# Nanobody mutants against a SWIM zinc finger family protein

The target is a SWIM zinc finger family protein from Acinetobacter johnsonii.

Target sequence: MSSLINFLSRFSNATLQRSLSYAKHIDRETIEFFEENDDVTMYAQIEGTDYYDTAITYNLKKDRLIDDDCTCPVGYNCKHAAALARLFFQEYRQEFQQRYADSQS

Starting nanobody, numbered sequentially along the chain: QVQLVESGGGLVRTGGSLRLSCAASGSGVHLSKRKWYRQAPGLQREWIATIGMSKRREYASSVEGRFTGSRENEETVYLYLNNLEPEDTAVYYCEVIVYRLGASYWGQGTQVTVSS

In silico complex, binder last:
Amino acid sequence: MSSLINFLSRFSNATLQRSLSYAKHIDRETIEFFEENDDVTMYAQIEGTDYYDTAITYNLKKDRLIDDDCTCPVGYNCKHAAALARLFFQEYRQEFQQRYADSQS
Amino acid sequence: QVQLVESGGGLVRTGGSLRLSCAASGSGVHLSKRKWYRQAPGLQREWIATIGMSKRREYASSVEGRFTGSRENEETVYLYLNNLEPEDTAVYYCEVIVYRLGASYWGQGTQVTVSS
């Protein structure tokens, strides 16, 4: 089982620190999930200087993030993606893993 | 659904340049990532570039410094091919990943032929 620190390891420590204040800026009404093969994509709008469209991709088999993308000036590996990834791990990952495990029986 | 057209291929001499176009239309294409691949005869398809929703640009080492991706607008992405070599001869494909559809789409490809 991956720890939160290991799950977020694709982001720099500076990015992770800046991402902490963005949890409350995720527009939870915009959260959507899309599944293709073993991948889950989580999309949301996140408020910063503007509203940014942010997506992360999580692989069920590897139990890790494999991609992210964002409309902010940084574009990827940004604090918005890190915030969304933290939310995914804390609130959604276990549910997806349970469904994946059940589908493998 | 999404319609996708690649264009801009052709025959060029070694050292020449081309601009490939990946034009996608349909619901949600403004929130999409574009990936370029190429496939030479008898070889496996090779990833060569990723153009994110906004600023993200990534390139395979085989083309970095010679190929440049840009997003013209929500529908159209260009791939600029510079300093072309015979080894760049291939069919070039654009994959469009539309985040809010959770799906990817492929064009039929555009042929690039580089003569010595």

All structures and binding outcomes here are computer predictions rather than measurements.

## 1. L31F

The binder's Leu31, in CDR1, rests against target Tyr43 and Asp53. After L31F, the binder is predicted to lose much of its affinity. The mutant cannot be placed reliably on the target, perhaps because a rigid ring does not fit where leucine did.

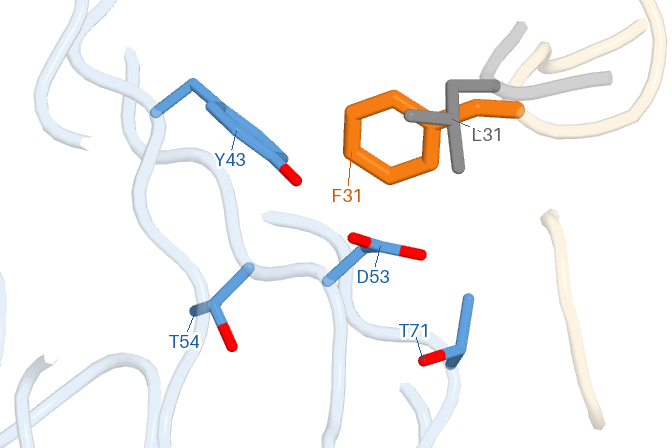
L31F beside target Tyr43 and Asp53, with the old side chain gray, the new one orange and target residues blue. Here and below, any dashes link polar atoms that lie close in one sampled model; the text counts only contacts that most of the models share.

## 2. L101V

Leu101, in CDR3, only grazes target Phe34. The L101V change seems to do nothing to predicted binding, and the parent stays. Valine makes no lasting contact, suggesting that the leucine contributes little.

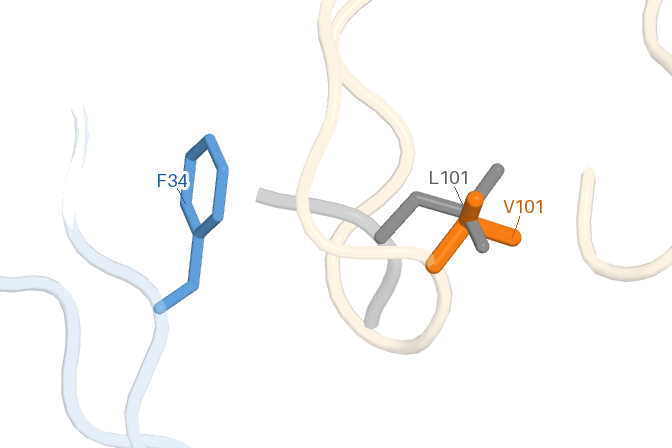
L101V near target Phe34.

## 3. Y99P/A103M

In CDR3, Tyr99 lies against target Ala55 and Asp69, hydrogen bonding to the latter, while Ala103 brushes target Glu36. In short, the prediction for Y99P/A103M is much worse. No dependable binding geometry emerges. Proline removes the ring and hydroxyl and constrains the backbone, though methionine may share the blame.

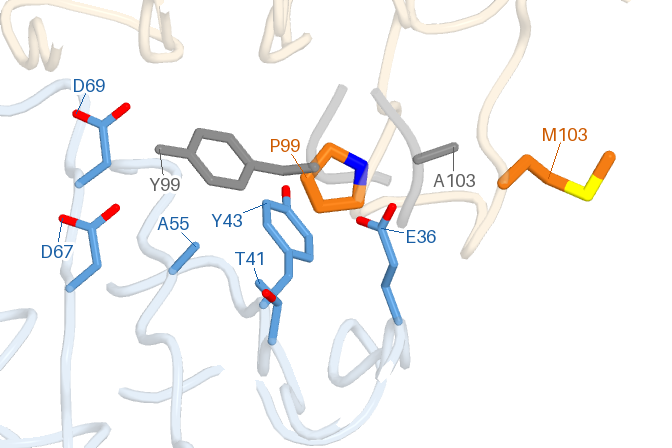
Y99P/A103M with target Glu36, Ala55 and Asp69.

## 4. V29S/E58D

Val29, in CDR1, has no stable target contact; Glu58, in CDR2, leans on target Tyr76. The V29S/E58D mutant is predicted to bind less strongly than the parent. Neither new residue holds the target, and the binder's Leu31 loses target Tyr43 while its Arg100 loses a salt bridge to target Glu32. Aspartate may be too short, but the two mutations are not separated.

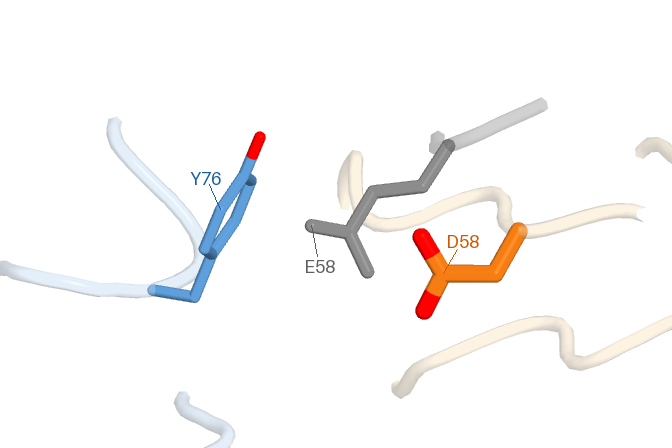
E58D near target Tyr76.

## 5. G102A

Gly102, in CDR3, skims target Phe34, Glu35 and Glu36. When G102A is introduced, the modelled complex is weaker. Alanine does settle against target Phe34, so the contacts do not explain the loss. The loop may need glycine's backbone freedom.

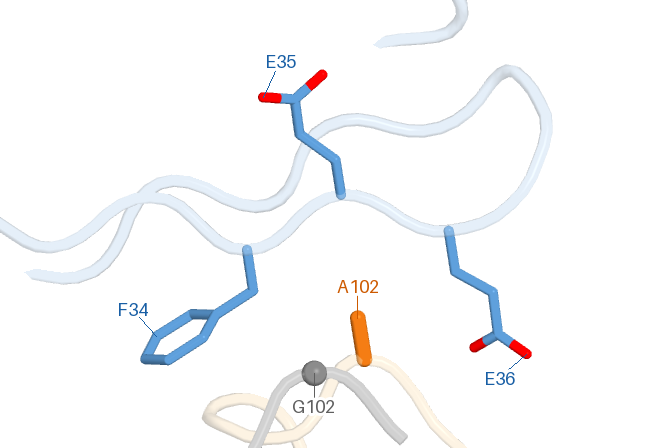
G102A beside target Phe34, Glu35 and Glu36.

## 6. Y99N

This mutation changes Tyr99 alone, the binder's contact with target Ala55 and Asp69. Relative to the parent, Y99N greatly weakens the predicted association. The binder's placement becomes uncertain. Asparagine can donate hydrogen bonds, but presumably lacks tyrosine's reach and broad surface.

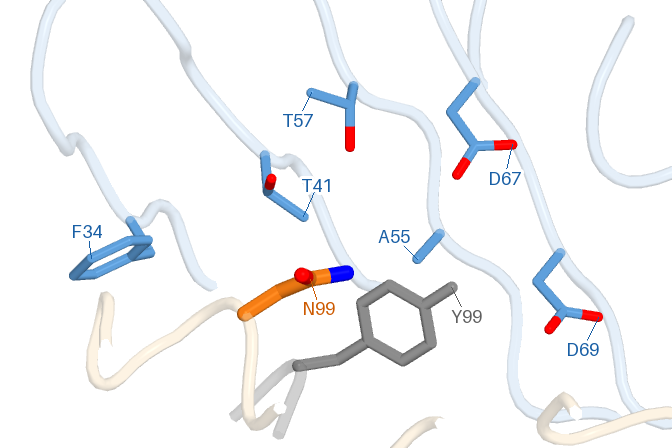
Y99N with target Ala55 and Asp69.

## 7. R100Y/L101I

Arg100 forms a salt bridge with target Glu32 and touches target Tyr43; Leu101 sits at the edge of target Phe34. After R100Y/L101I, the binder is expected to lose affinity. No trustworthy complex is found. Since position 101 tolerates valine, losing arginine beside an acidic surface is the likelier cause, though this is not isolated.

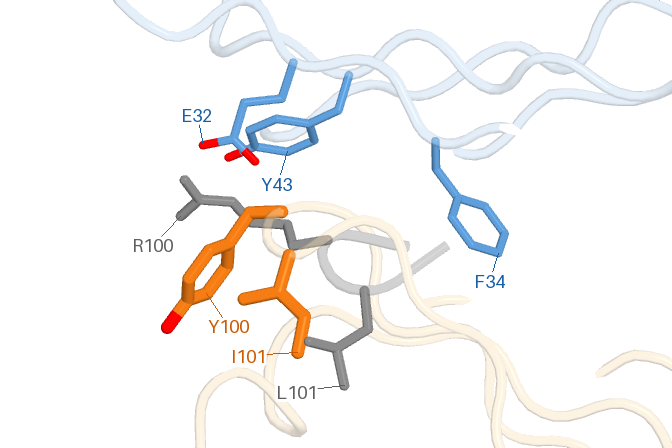
R100Y/L101I with target Glu32, Phe34 and Tyr43.

## 8. S54K/R56H

In CDR2, Ser54 touches target Thr71. Arg56 pairs with target Asp67, hydrogen bonds to the target's Asp68 backbone and lies against its Tyr76. The S54K/R56H change seems to help predicted binding, and this mutant becomes the parent.

Lys54 keeps the Thr71 contact and adds a hydrogen bond to that residue's backbone. His56 hydrogen bonds to target Asp67 and stays against Tyr76. The binder's Lys55 also bonds to the target's Pro73 backbone, and its Ser104 meets target Phe34. These gains apparently outweigh several losses, including the salt bridge from Arg100 to target Glu32. Neither mutation can be credited alone.

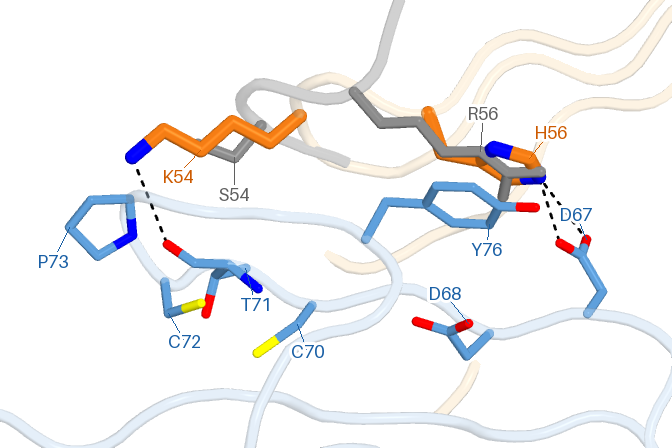
S54K/R56H with target Asp67, Asp68, Thr71 and Tyr76.

## 9. H56R/G102Y

His56 contacts target Asp67 and Tyr76, while Gly102 lightly touches target Phe33 and Phe34. The computed verdict on H56R/G102Y is much worse, so the parent stays. Arg56 recovers its earlier contacts, and Tyr102 spreads over target Phe34, Glu35, Glu36 and Thr41. However, the binder's Lys54 and Lys55 lose their bonds to the target backbone. Bulk at 102 may displace the binder, consistent with G102A, but arginine could contribute too.

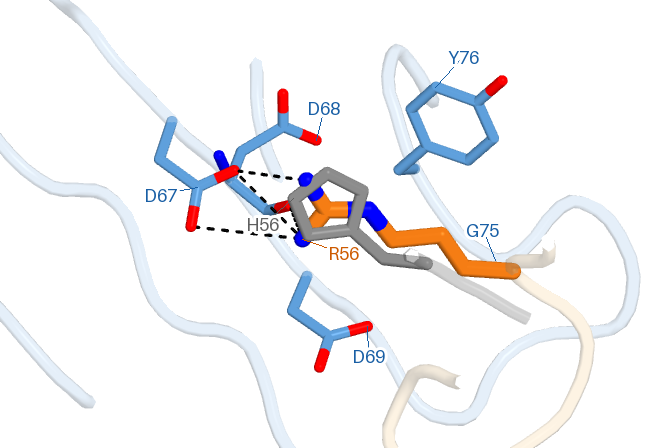
H56R with target Asp67, Asp68 and Tyr76.

## 10. Y99S

In this parent, Tyr99 covers target Thr41, Tyr43, Ala55 and Asp69, still hydrogen bonding to Asp69. The Y99S mutant is expected to bind far less strongly. Its position on the target is unresolved. A hydroxyl apparently achieves little without the ring that extends it toward the target.

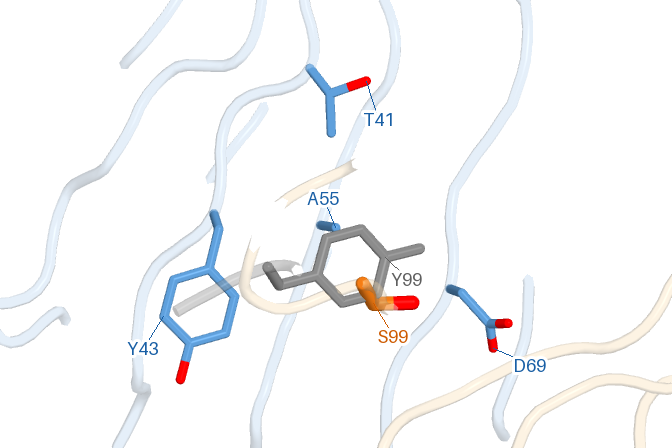
Y99S with target Thr41, Tyr43, Ala55 and Asp69.

## 11. S104N

Ser104, in CDR3, sits against target Phe34. When S104N is introduced, the predicted complex is tighter, and the mutation is carried forward. Asparagine retains Phe34 and adds a hydrogen bond to target Glu36. Its longer amide side chain likely reaches a carboxylate that serine cannot.

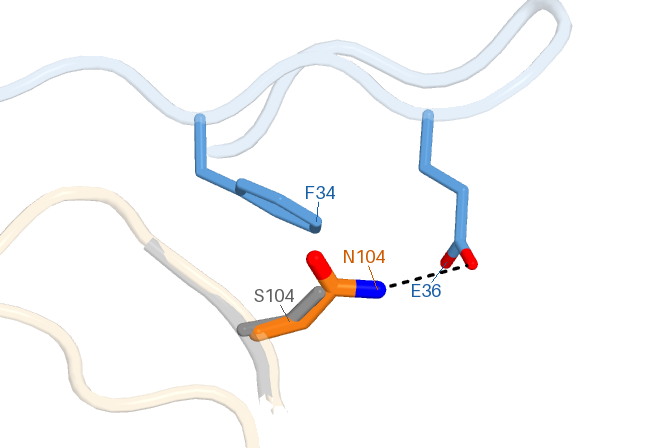
S104N with target Phe34 and Glu36.

## 12. K54G

Lys54 lies along target Thr71 and hydrogen bonds to its backbone. Relative to the parent, K54G sharply weakens the modelled association. Glycine makes only glancing contact with target Asp69, Cys70 and Thr71. The binder's His56 also loses target Asp67, and its Lys33 loses a bond to target Thr57. A side chain at 54 may steady CDR2 as well as touch the target.

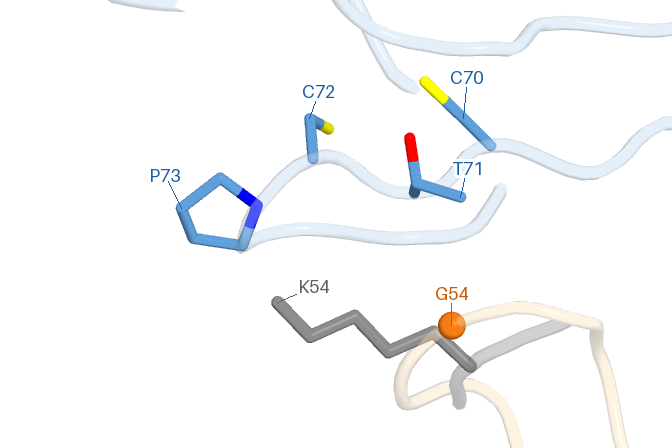
K54G near target Cys70 and Thr71.

## 13. G52N

Gly52, in CDR2, scarcely reaches target Asp69. After G52N, the binder is predicted to gain considerable affinity, making this the new parent. Asparagine hydrogen bonds to target Asp67 and the Asp68 backbone, and nestles against Asp69. The amide seems to fill vacant space with hydrogen bond donors suited to this acidic strand. That apparently outweighs losses elsewhere, including the bonds from His56 to target Asp67 and from Lys55 to target Pro73.

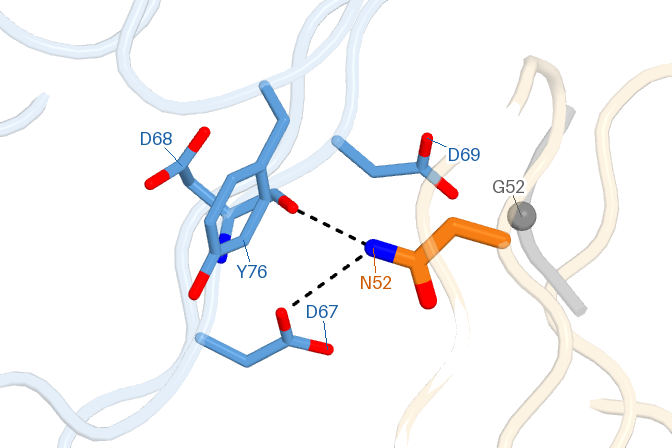
G52N with target Asp67, Asp68 and Asp69.

## 14. I97S

Ile97, in CDR3, presses against target Phe34. The I97S change seems to hurt predicted binding badly, and the parent stays. Serine still touches Phe34, and the binder's Tyr99 now does too, so no lost contact accounts for the result. A small polar group probably covers the ring poorly or gives CDR3 less support.

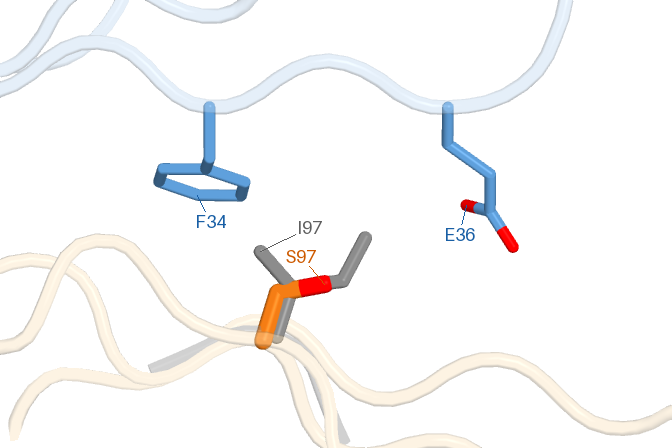
I97S near target Phe34 and Glu36.

## 15. K33G

Lys33, in CDR1, forms a salt bridge with target Asp67 and a hydrogen bond with target Thr57. In a word, the prediction for K33G is worse. Glycine loses both, and the binder shifts. Its His30 and Leu31 find new contacts, but Asn52 loses its hold on target Asp67 through Asp69. Lysine probably both offsets the target's charge and keeps CDR2 aligned.

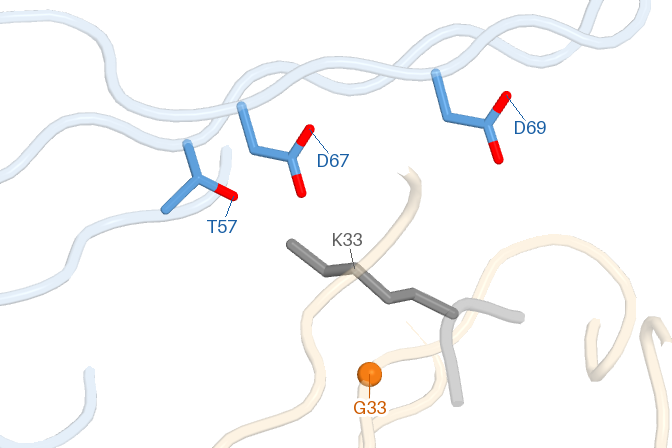
K33G with target Thr57, Asp67 and Asp69.

## 16. I97L/G102D

Ile97 contacts target Phe34, while Gly102 passes lightly over target Glu32, Phe33 and Phe34. The I97L/G102D mutant is predicted to bind much less strongly. Leucine touches target Phe34 and Thr41. Aspartate contacts Phe34 and bonds to its backbone, but brings negative charge against target Glu32. Repulsion and the loss of glycine are plausible causes, though leucine's altered shape may also matter.

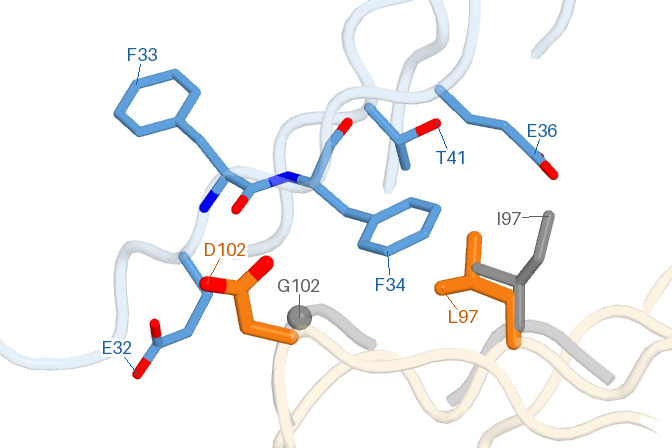
I97L/G102D with target Glu32, Phe34 and Thr41.

## 17. Y99A

Tyr99 still spans target Thr41, Tyr43, Ala55 and Asp69, with its hydrogen bond to Asp69. When Y99A is introduced, the computed complex is far weaker. As with the other replacements here, no convincing arrangement remains, suggesting that the tyrosine anchors the interface.

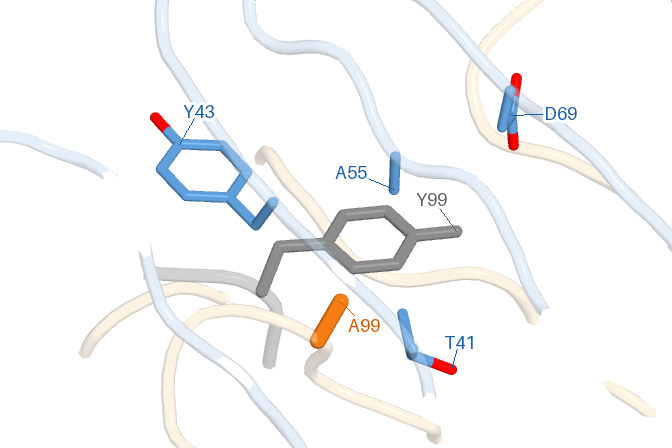
Y99A with target Thr41, Tyr43, Ala55 and Asp69.

## What the predictions favor

The best design is G52N/S54K/R56H/S104N, with a confidently modelled interface and far better predicted binding than the start.

Final sequence: QVQLVESGGGLVRTGGSLRLSCAASGSGVHLSKRKWYRQAPGLQREWIATINMKKHREYASSVEGRFTGSRENEETVYLYLNNLEPEDTAVYYCEVIVYRLGANYWGQGTQVTVSS

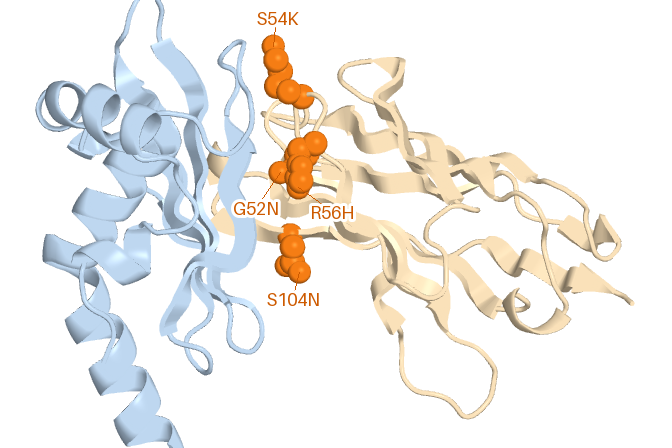
The final complex, with the target pale blue, the binder pale orange and side chains that differ from the start as orange spheres.

The predictions favor a binder that meets the target's acidic strand, Asp67 through Asp69, with positive charge and hydrogen bond donors. Lys33 supplies the salt bridge, Asn52 the amide, and Met53 a backbone bond to target Asp69. Tyr99 adds a hydroxyl for Asp69 and a ring across the neighboring strands. Beside these, the binder's Lys54 lies against target Thr71 and Gly75, and its His56 against target Tyr76.

Around target Phe34, the favored binder has hydrophobic isoleucine at 97 and asparagine at 104, which also reaches target Glu36. Position 101 tolerates valine, while Leu31 and Arg100 appear worth keeping.

The predictions argue against replacing Tyr99 with smaller residues, stripping the side chain from 33 or 54, putting serine at 97, or putting phenylalanine at 31. They also favor leaving 102 as glycine: every mutant with a side chain there fares worse, even when it adds contacts.